# Designing a minibinder for the bacterial damage-inducible protein DinB

DinB target sequence: MTVRDLYTLFDYSYWANEKLLRRIEPLTPEAFTRPVAGSYRSIRNTLVHVLSTEWGWLSRCGGLERGRRLEADDYPTLESIRRDWRPVEAHMRAFLDGLEDADLARMVVYTGAGGAKRSMPLGALLHHAANHAVHHRGQVALLLRELGHTPGNVDLLFYYAEKRGVPAW

Starting binder sequence: MSDEKIARLVRKIDGMDPLRGAAFFFLKFLRIERRDIRRLARALSPRRRRELEEALRRLGFPYPELARAARRILRRAR

In silico complex, binder last:
Amino acid sequence: MTVRDLYTLFDYSYWANEKLLRRIEPLTPEAFTRPVAGSYRSIRNTLVHVLSTEWGWLSRCGGLERGRRLEADDYPTLESIRRDWRPVEAHMRAFLDGLEDADLARMVVYTGAGGAKRSMPLGALLHHAANHAVHHRGQVALLLRELGHTPGNVDLLFYYAEKRGVPAW
Amino acid sequence: MSDEKIARLVRKIDGMDPLRGAAFFFLKFLRIERRDIRRLARALSPRRRRELEEALRRLGFPYPELARAARRILRRAR
């Protein structure tokens, strides 16, 4: 895996985010924040989790002290989520712009469960952050369908097809 | 850091939109020696320094105090 590959995965991630967020825009505030009974799952909470996780890994990979966790209650609207995601995207892209392939083997130390010290290659953590977003975008797509909204198609193949100016299917 | 490396960083920043360039400068501010970040700031055009300074004001989340310090480097480089 190269820095160029990681850049492509994050460029895909932001392309997919934008398409999905546009499908979320018509939701009422109630539909946006509605949890599933017995299990806390809403579009808002899922998006905040993705944003918080991406920022957390970016901070750890950059050697920065993490600030407070991002909480869903601080994000009453989609616009508040877009407001904070925009700088996170800018920082991620700039971080990747400063990397070379040799940097991906560098070990990143972070704190895991129970305060345990953990260590992983930089490339693995960046790959995980991109893949984690894919996992949760699938959950958002399911929630949109349950609310009667089409999520559109955010499969990786469609990203590549758009970049090439050709049909994916 | 060599003059060539500084020039390469300037070219990278100049190829970026202001928000991305500001984030890139900020990440360098955190990692390179104070004398080298000042050299980088001086090597940017006055217009580019102003653009990055304004963009850093908007990028204050999640690190507002560090962003203010980075803005001071750009401001003092004139």

All structures and outcomes here are computed predictions of interface quality, and none has been checked by experiment.

## Variant 1: Y63Q

How does glutamine fare in place of the binder's loop residue Tyr63?

Result: It underperforms the starting design in silico, so that design remains the reference. Tyr63 hydrogen-bonds to the target's Trp55 and Ser59 and rests against Leu64. With glutamine, no reliable binding mode emerges, suggesting that this version of the loop depends on the ring or its hydroxyl.

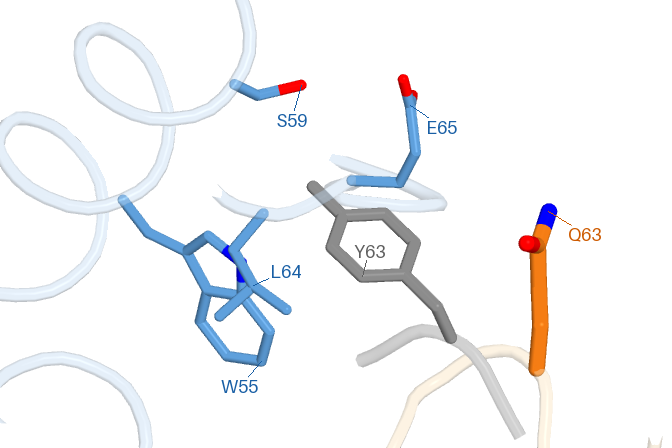
Y63Q near target Trp55, Ser59 and Leu64, with the old side chain gray, the new one orange and target residues blue. Here and below, any dashes link polar atoms that lie close in one sampled model; only those that persist from model to model count as bonds in the text.

## Variant 2: L59I

What happens when Leu59, in the binder's fourth helix, becomes isoleucine?

Result: The variant runs about level in silico and is not kept. Both hydrophobic side chains touch the target's Pro87 and His91. Binder Tyr63 adds a hydrogen bond to the target's Glu65 backbone, without evident benefit.

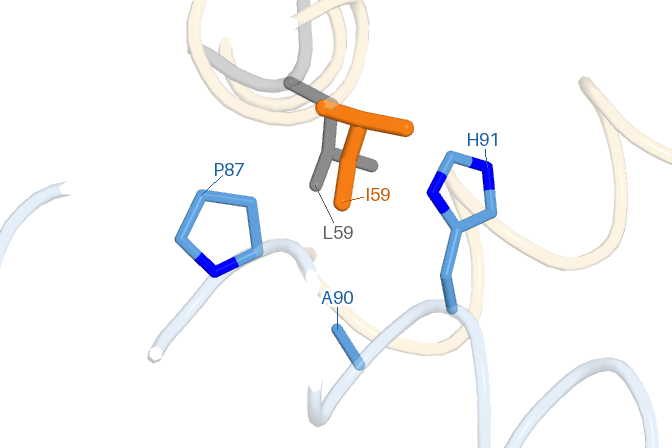
L59I beside target Pro87, Ala90 and His91.

## Variant 3: R20Q

Can glutamine stand in for Arg20 in the binder's second helix?

Result: This change underperforms in silico and is dropped. Arg20 hydrogen-bonds to the target's Tyr7 and forms a salt bridge with Asp97, despite lying against positively charged Arg93. Shorter, neutral glutamine leaves the binder's placement uncertain, so the salt bridge probably outweighs that repulsion.

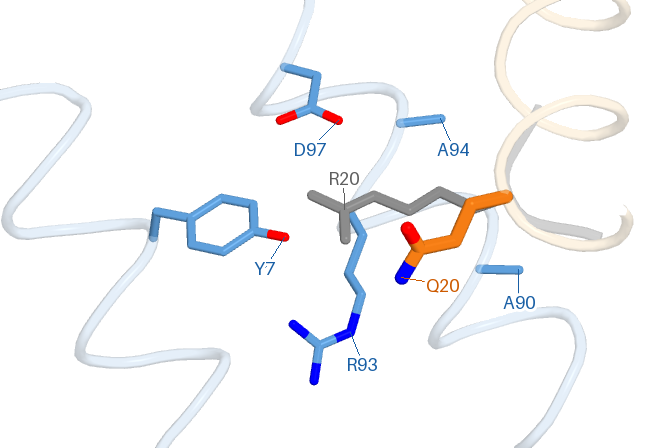
R20Q near target Tyr7, Arg93 and Asp97.

## Variant 4: R20Y/A23T/F61I

What follows from tyrosine and threonine in the second helix, plus isoleucine in the loop?

Result: The combination underperforms in silico, and the reference stands. Tyrosine cannot keep Arg20's salt bridge, threonine adds bulk where Ala23 meets the target's Ala90 and His91, and isoleucine replaces a ring touching the target's Leu70 and Asp84. No dependable complex is predicted, and no single change can be blamed.

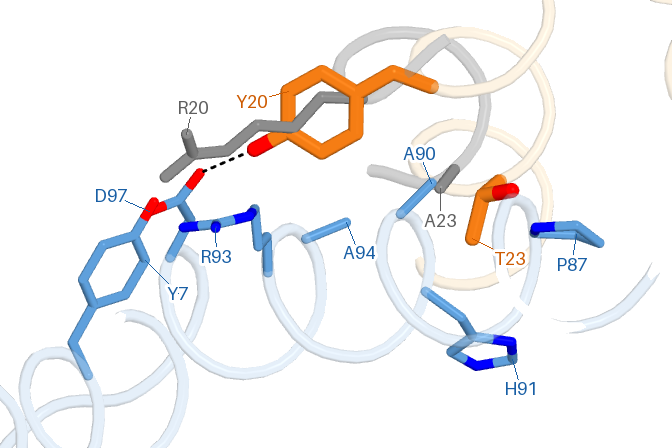
R20Y and A23T near target Tyr7, Ala90, His91 and Asp97.

## Variant 5: K12E/R20Y/Y63P

How does Tyr20 do alongside glutamate in the first helix and proline in the loop?

Result: In silico, the set underperforms and is discarded. Binder Lys12 donates a hydrogen bond to the target's Asp97 backbone, which glutamate cannot do. Arg20's charge and Tyr63's hydroxyl also disappear. Any of these losses could explain why the model cannot place the binder with confidence.

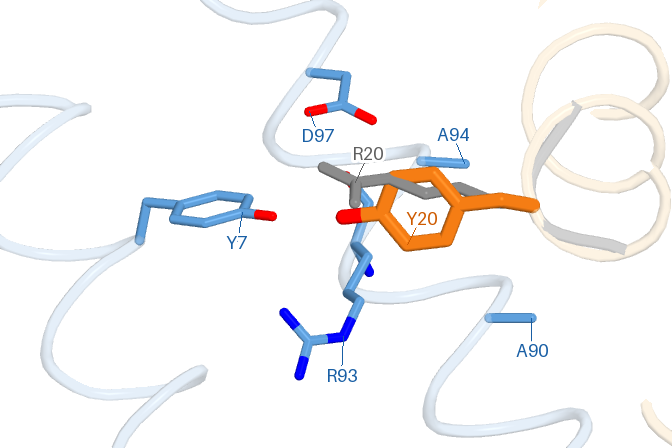
R20Y near target Tyr7, Arg93 and Asp97, with the variant laid onto the earlier design's pose.

## Variant 6: F24E

What does glutamate do at Phe24 in the second helix?

Result: It underperforms in silico, leaving the reference unchanged. Phe24 lies against the target's Ala94 and Asp97, whereas the glutamate variant has no convincing docked position. A negative charge beside Asp97 is a likely cause, along with the missing ring.

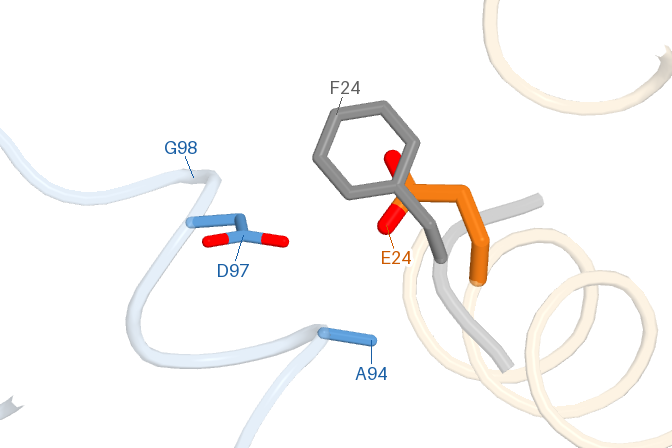
F24E beside target Ala94, Asp97 and Gly98.

## Variant 7: L30R

How does arginine compare with Leu30, farther along the second helix?

Result: L30R outperforms the starting design in silico and becomes the reference. Leucine only touches the target's Leu64. Arginine keeps that contact and hydrogen-bonds to the backbone of Gly62 and Gly63, where a helix ends and carbonyls are likely to be available. Binder Phe26 also gains contact with target Leu64, and Phe61 with Trp55.

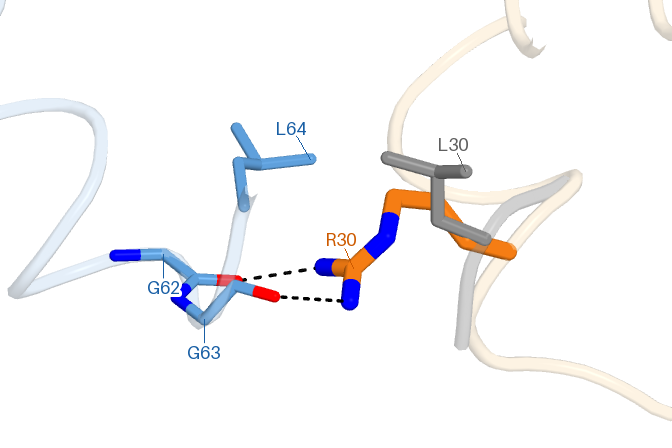
L30R beside target Gly62, Gly63 and Leu64.

## Variant 8: F24H/F61K/Y63Q

What happens when three of the binder's aromatic residues give way to more polar ones?

Result: Together they outperform the reference in silico, and all are carried forward. His24 keeps phenylalanine's contacts with the target's Ala94 and Asp97 and adds a hydrogen bond to Asp97. Lys61 gives up target Leu70 but stays against Trp55 and forms a salt bridge with Asp84. Gln63 retains target Leu64, trading tyrosine's hydrogen bonds for one to the Glu65 backbone.

Elsewhere, binder Arg58 gains a hydrogen bond to the target's Arg83 backbone, while Lys12 and Met16 leave Asp97. Credit cannot be divided among the changes, but Y63Q, unfavorable alone in variant 1, is accommodated in this setting.

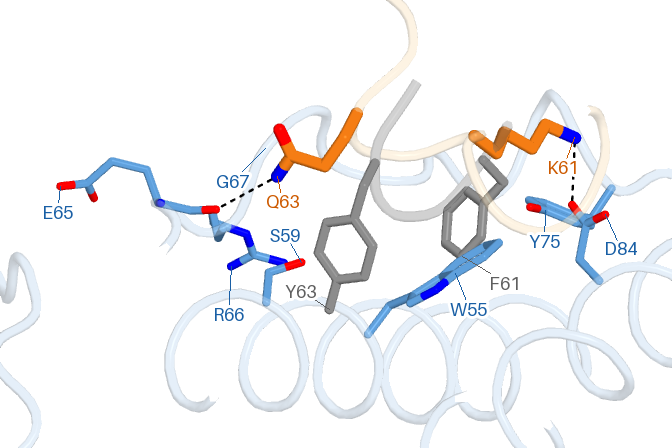
Y63Q and F61K near target Trp55, Glu65 and Asp84, with the old binder laid onto the new pose.

## Variant 9: R30V

How does valine fare at Arg30?

Result: Valine underperforms in silico, so arginine stays. The short side chain only grazes the target's Gly62, losing both the hydrogen bond to its backbone and the contact with Leu64. As in variant 7, reach and a hydrogen-bond donor appear useful here.

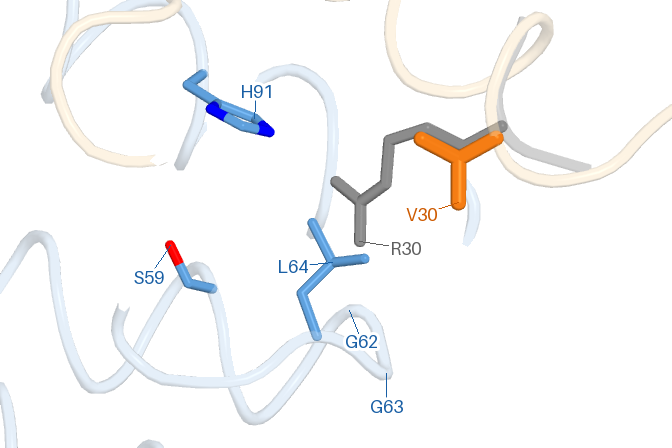
R30V near target Gly62, Gly63 and Leu64.

## Variant 10: K61W

What does tryptophan do in place of the loop's Lys61?

Result: It underperforms by a wide margin in silico and is rejected. The ring spreads across the target's Trp55, Leu70, Asp84 and Pro87, but the salt bridge to Asp84 is gone. Binder Arg58 and Pro62 also lose their hydrogen bonds to the backbone of target Arg83 and Arg68, respectively. Broader packing apparently cannot repay these polar losses.

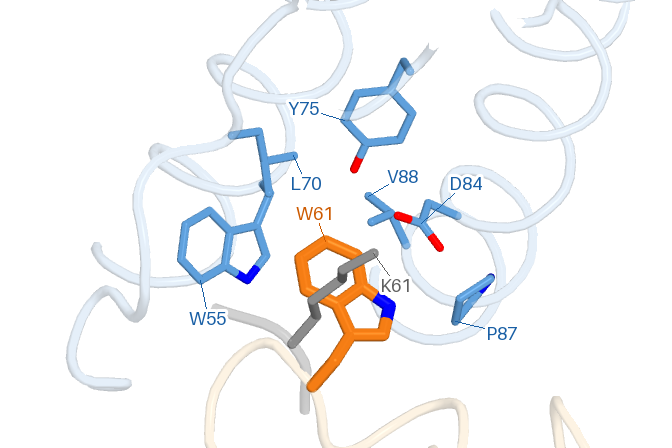
K61W among target Trp55, Leu70, Asp84 and Pro87.

## Variant 11: L59K

Can lysine replace Leu59 in the fourth helix?

Result: The variant strongly underperforms in silico, and leucine remains. In the reference, Leu59 leans on the target's His91. With lysine, the predicted arrangement becomes unreliable, perhaps because a charge is costly to bury here.

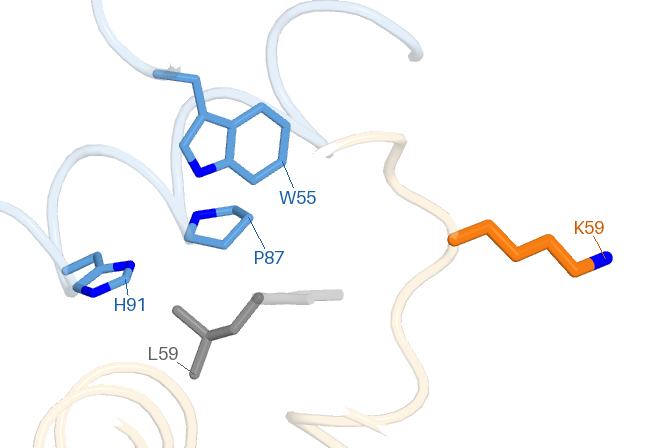
L59K near target Trp55, Pro87 and His91, with the variant laid onto the earlier design's pose.

## Variant 12: L59M

What about methionine at the same position?

Result: Methionine underperforms in silico and is set aside. Like leucine, it touches the target's His91, but neighboring binder Arg58 loses contact with Pro87. Hydrophobicity alone seems insufficient, and a flexible, unbranched chain may fit less well.

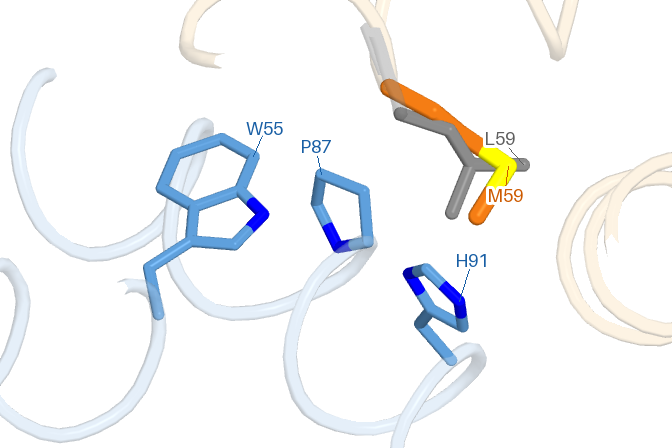
L59M near target Trp55, Pro87 and His91.

## Variant 13: L59I

How does isoleucine at position 59 compare with the current reference?

Result: In silico it outperforms by a large margin and becomes the new reference. Leu59 now reaches only the target's His91, whereas isoleucine also meets Pro87. Binder Gln63 gains a hydrogen bond to target Ser59. In variant 2, leucine already touched both Pro87 and His91, which may explain why the same change made no difference then.

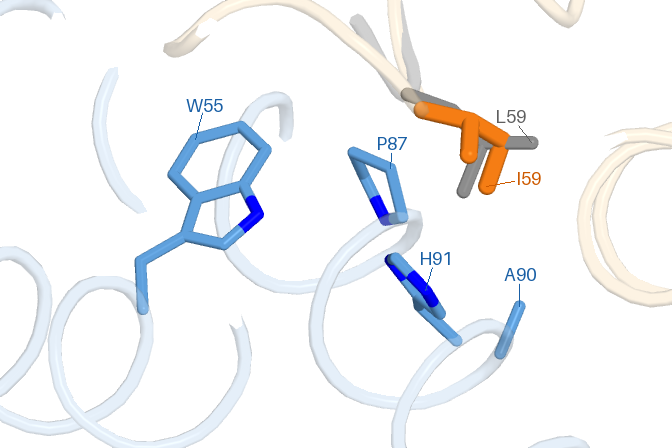
L59I beside target Trp55, Pro87 and His91.

## Variant 14: R58D

What follows from reversing the charge of Arg58 in the fourth helix?

Result: Aspartate underperforms heavily in silico, so Arg58 is retained. Arginine sits near the target's positive Arg83 and Arg86, yet hydrogen-bonds to the Arg83 backbone. Aspartate keeps the Pro87 contact but loses that bond and forms no salt bridge. Binder Ala23 and Leu27 also part from target His91, and Lys61 from Trp55. The backbone bond seems to matter more than the nearby like charges.

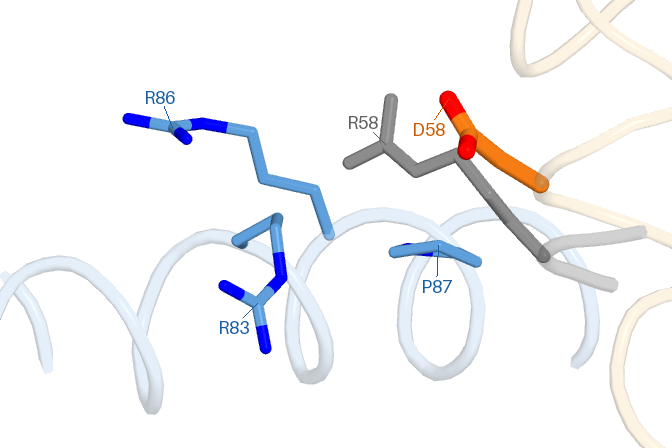
R58D near target Arg83, Arg86 and Pro87.

## Variant 15: R30G/R31E/Q63N

How do glycine and glutamate in the second helix combine with asparagine in the loop?

Result: The trio greatly underperforms in silico, and none is kept. Gly30 loses arginine's hydrogen bond to the target's Gly62 and only brushes that region. Neither residue at binder position 31 makes a lasting target contact. Shorter Asn63 still bonds to the target's Glu65 backbone and touches Gly67, but loses Ser59, Leu64 and Arg66. The losses at 30 and 63 are plausible causes, though their effects cannot be separated.

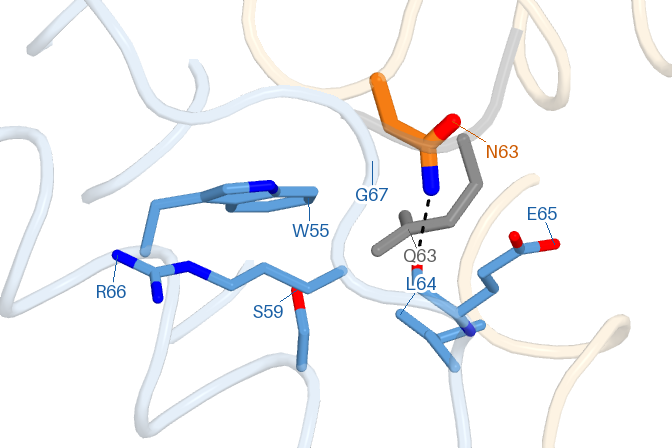
Q63N near target Ser59, Leu64, Glu65, Arg66 and Gly67.

## Variant 16: A23K

What happens when Ala23 in the second helix becomes lysine?

Result: Lysine underperforms sharply in silico, and alanine stays. Ala23 sits against the target's His91, probably with little room for a long, charged side chain. The variant yields no trustworthy model of the complex.

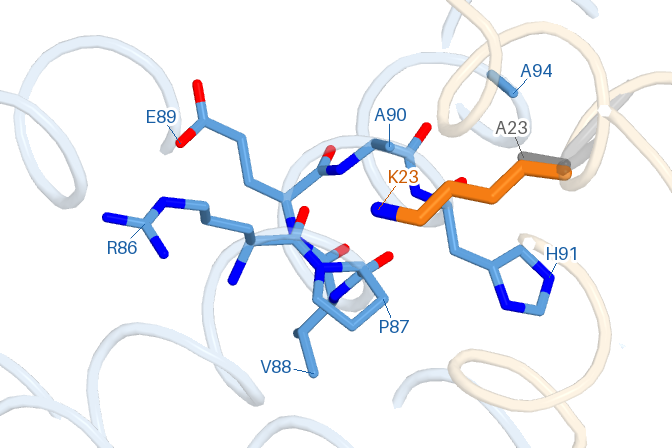
A23K near target Pro87, Ala90 and His91, with the variant laid onto the earlier design's pose.

## What DinB wants from a binder

The best design is variant 13, carrying F24H/L30R/L59I/F61K/Y63Q. It far outperforms the start in silico, and its interface is predicted with confidence.

Final binder sequence: MSDEKIARLVRKIDGMDPLRGAAHFFLKFRRIERRDIRRLARALSPRRRRELEEALRRIGKPQPELARAARRILRRAR

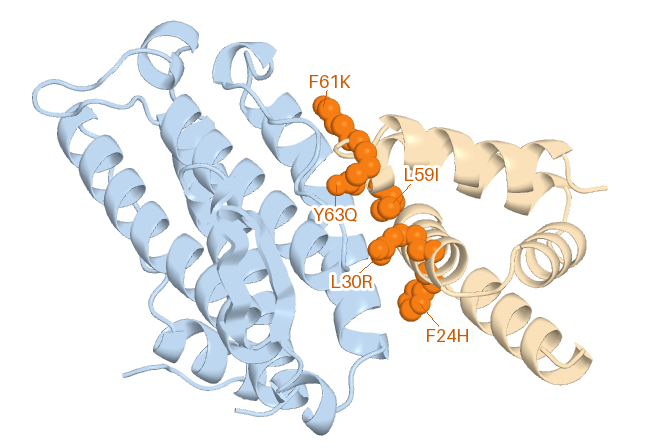
The whole final complex, with the target pale blue, the binder pale orange and side chains that differ from the start as orange spheres.

The predictions favor close, mostly hydrophobic packing along the target helix from Pro87 to Phe95. On the binder, that means small Ala23 and branched Ile59, supported by Leu19, Phe26 and Leu27, which are never varied. A ring appears to suit position 24, beside target Ala94 and Asp97.

Around this center, they favor long side chains that pair with acids or backbone. Binder Arg20 and Lys61 form salt bridges with target Asp97 and Asp84, while Arg30 and Arg58 hydrogen-bond to the backbone of Gly62 and Arg83. Gln63 bonds to target Ser59 and the Glu65 and Arg66 backbone, but is favored only in combination with other changes.

The predictions argue against lysine at binder positions 23 or 59, methionine at 59, acids at 24 or 58, tryptophan at 61, and shorter side chains at 20 or 30. Arginines near the target's own positive charges are worth keeping when they also make a salt bridge or backbone hydrogen bond.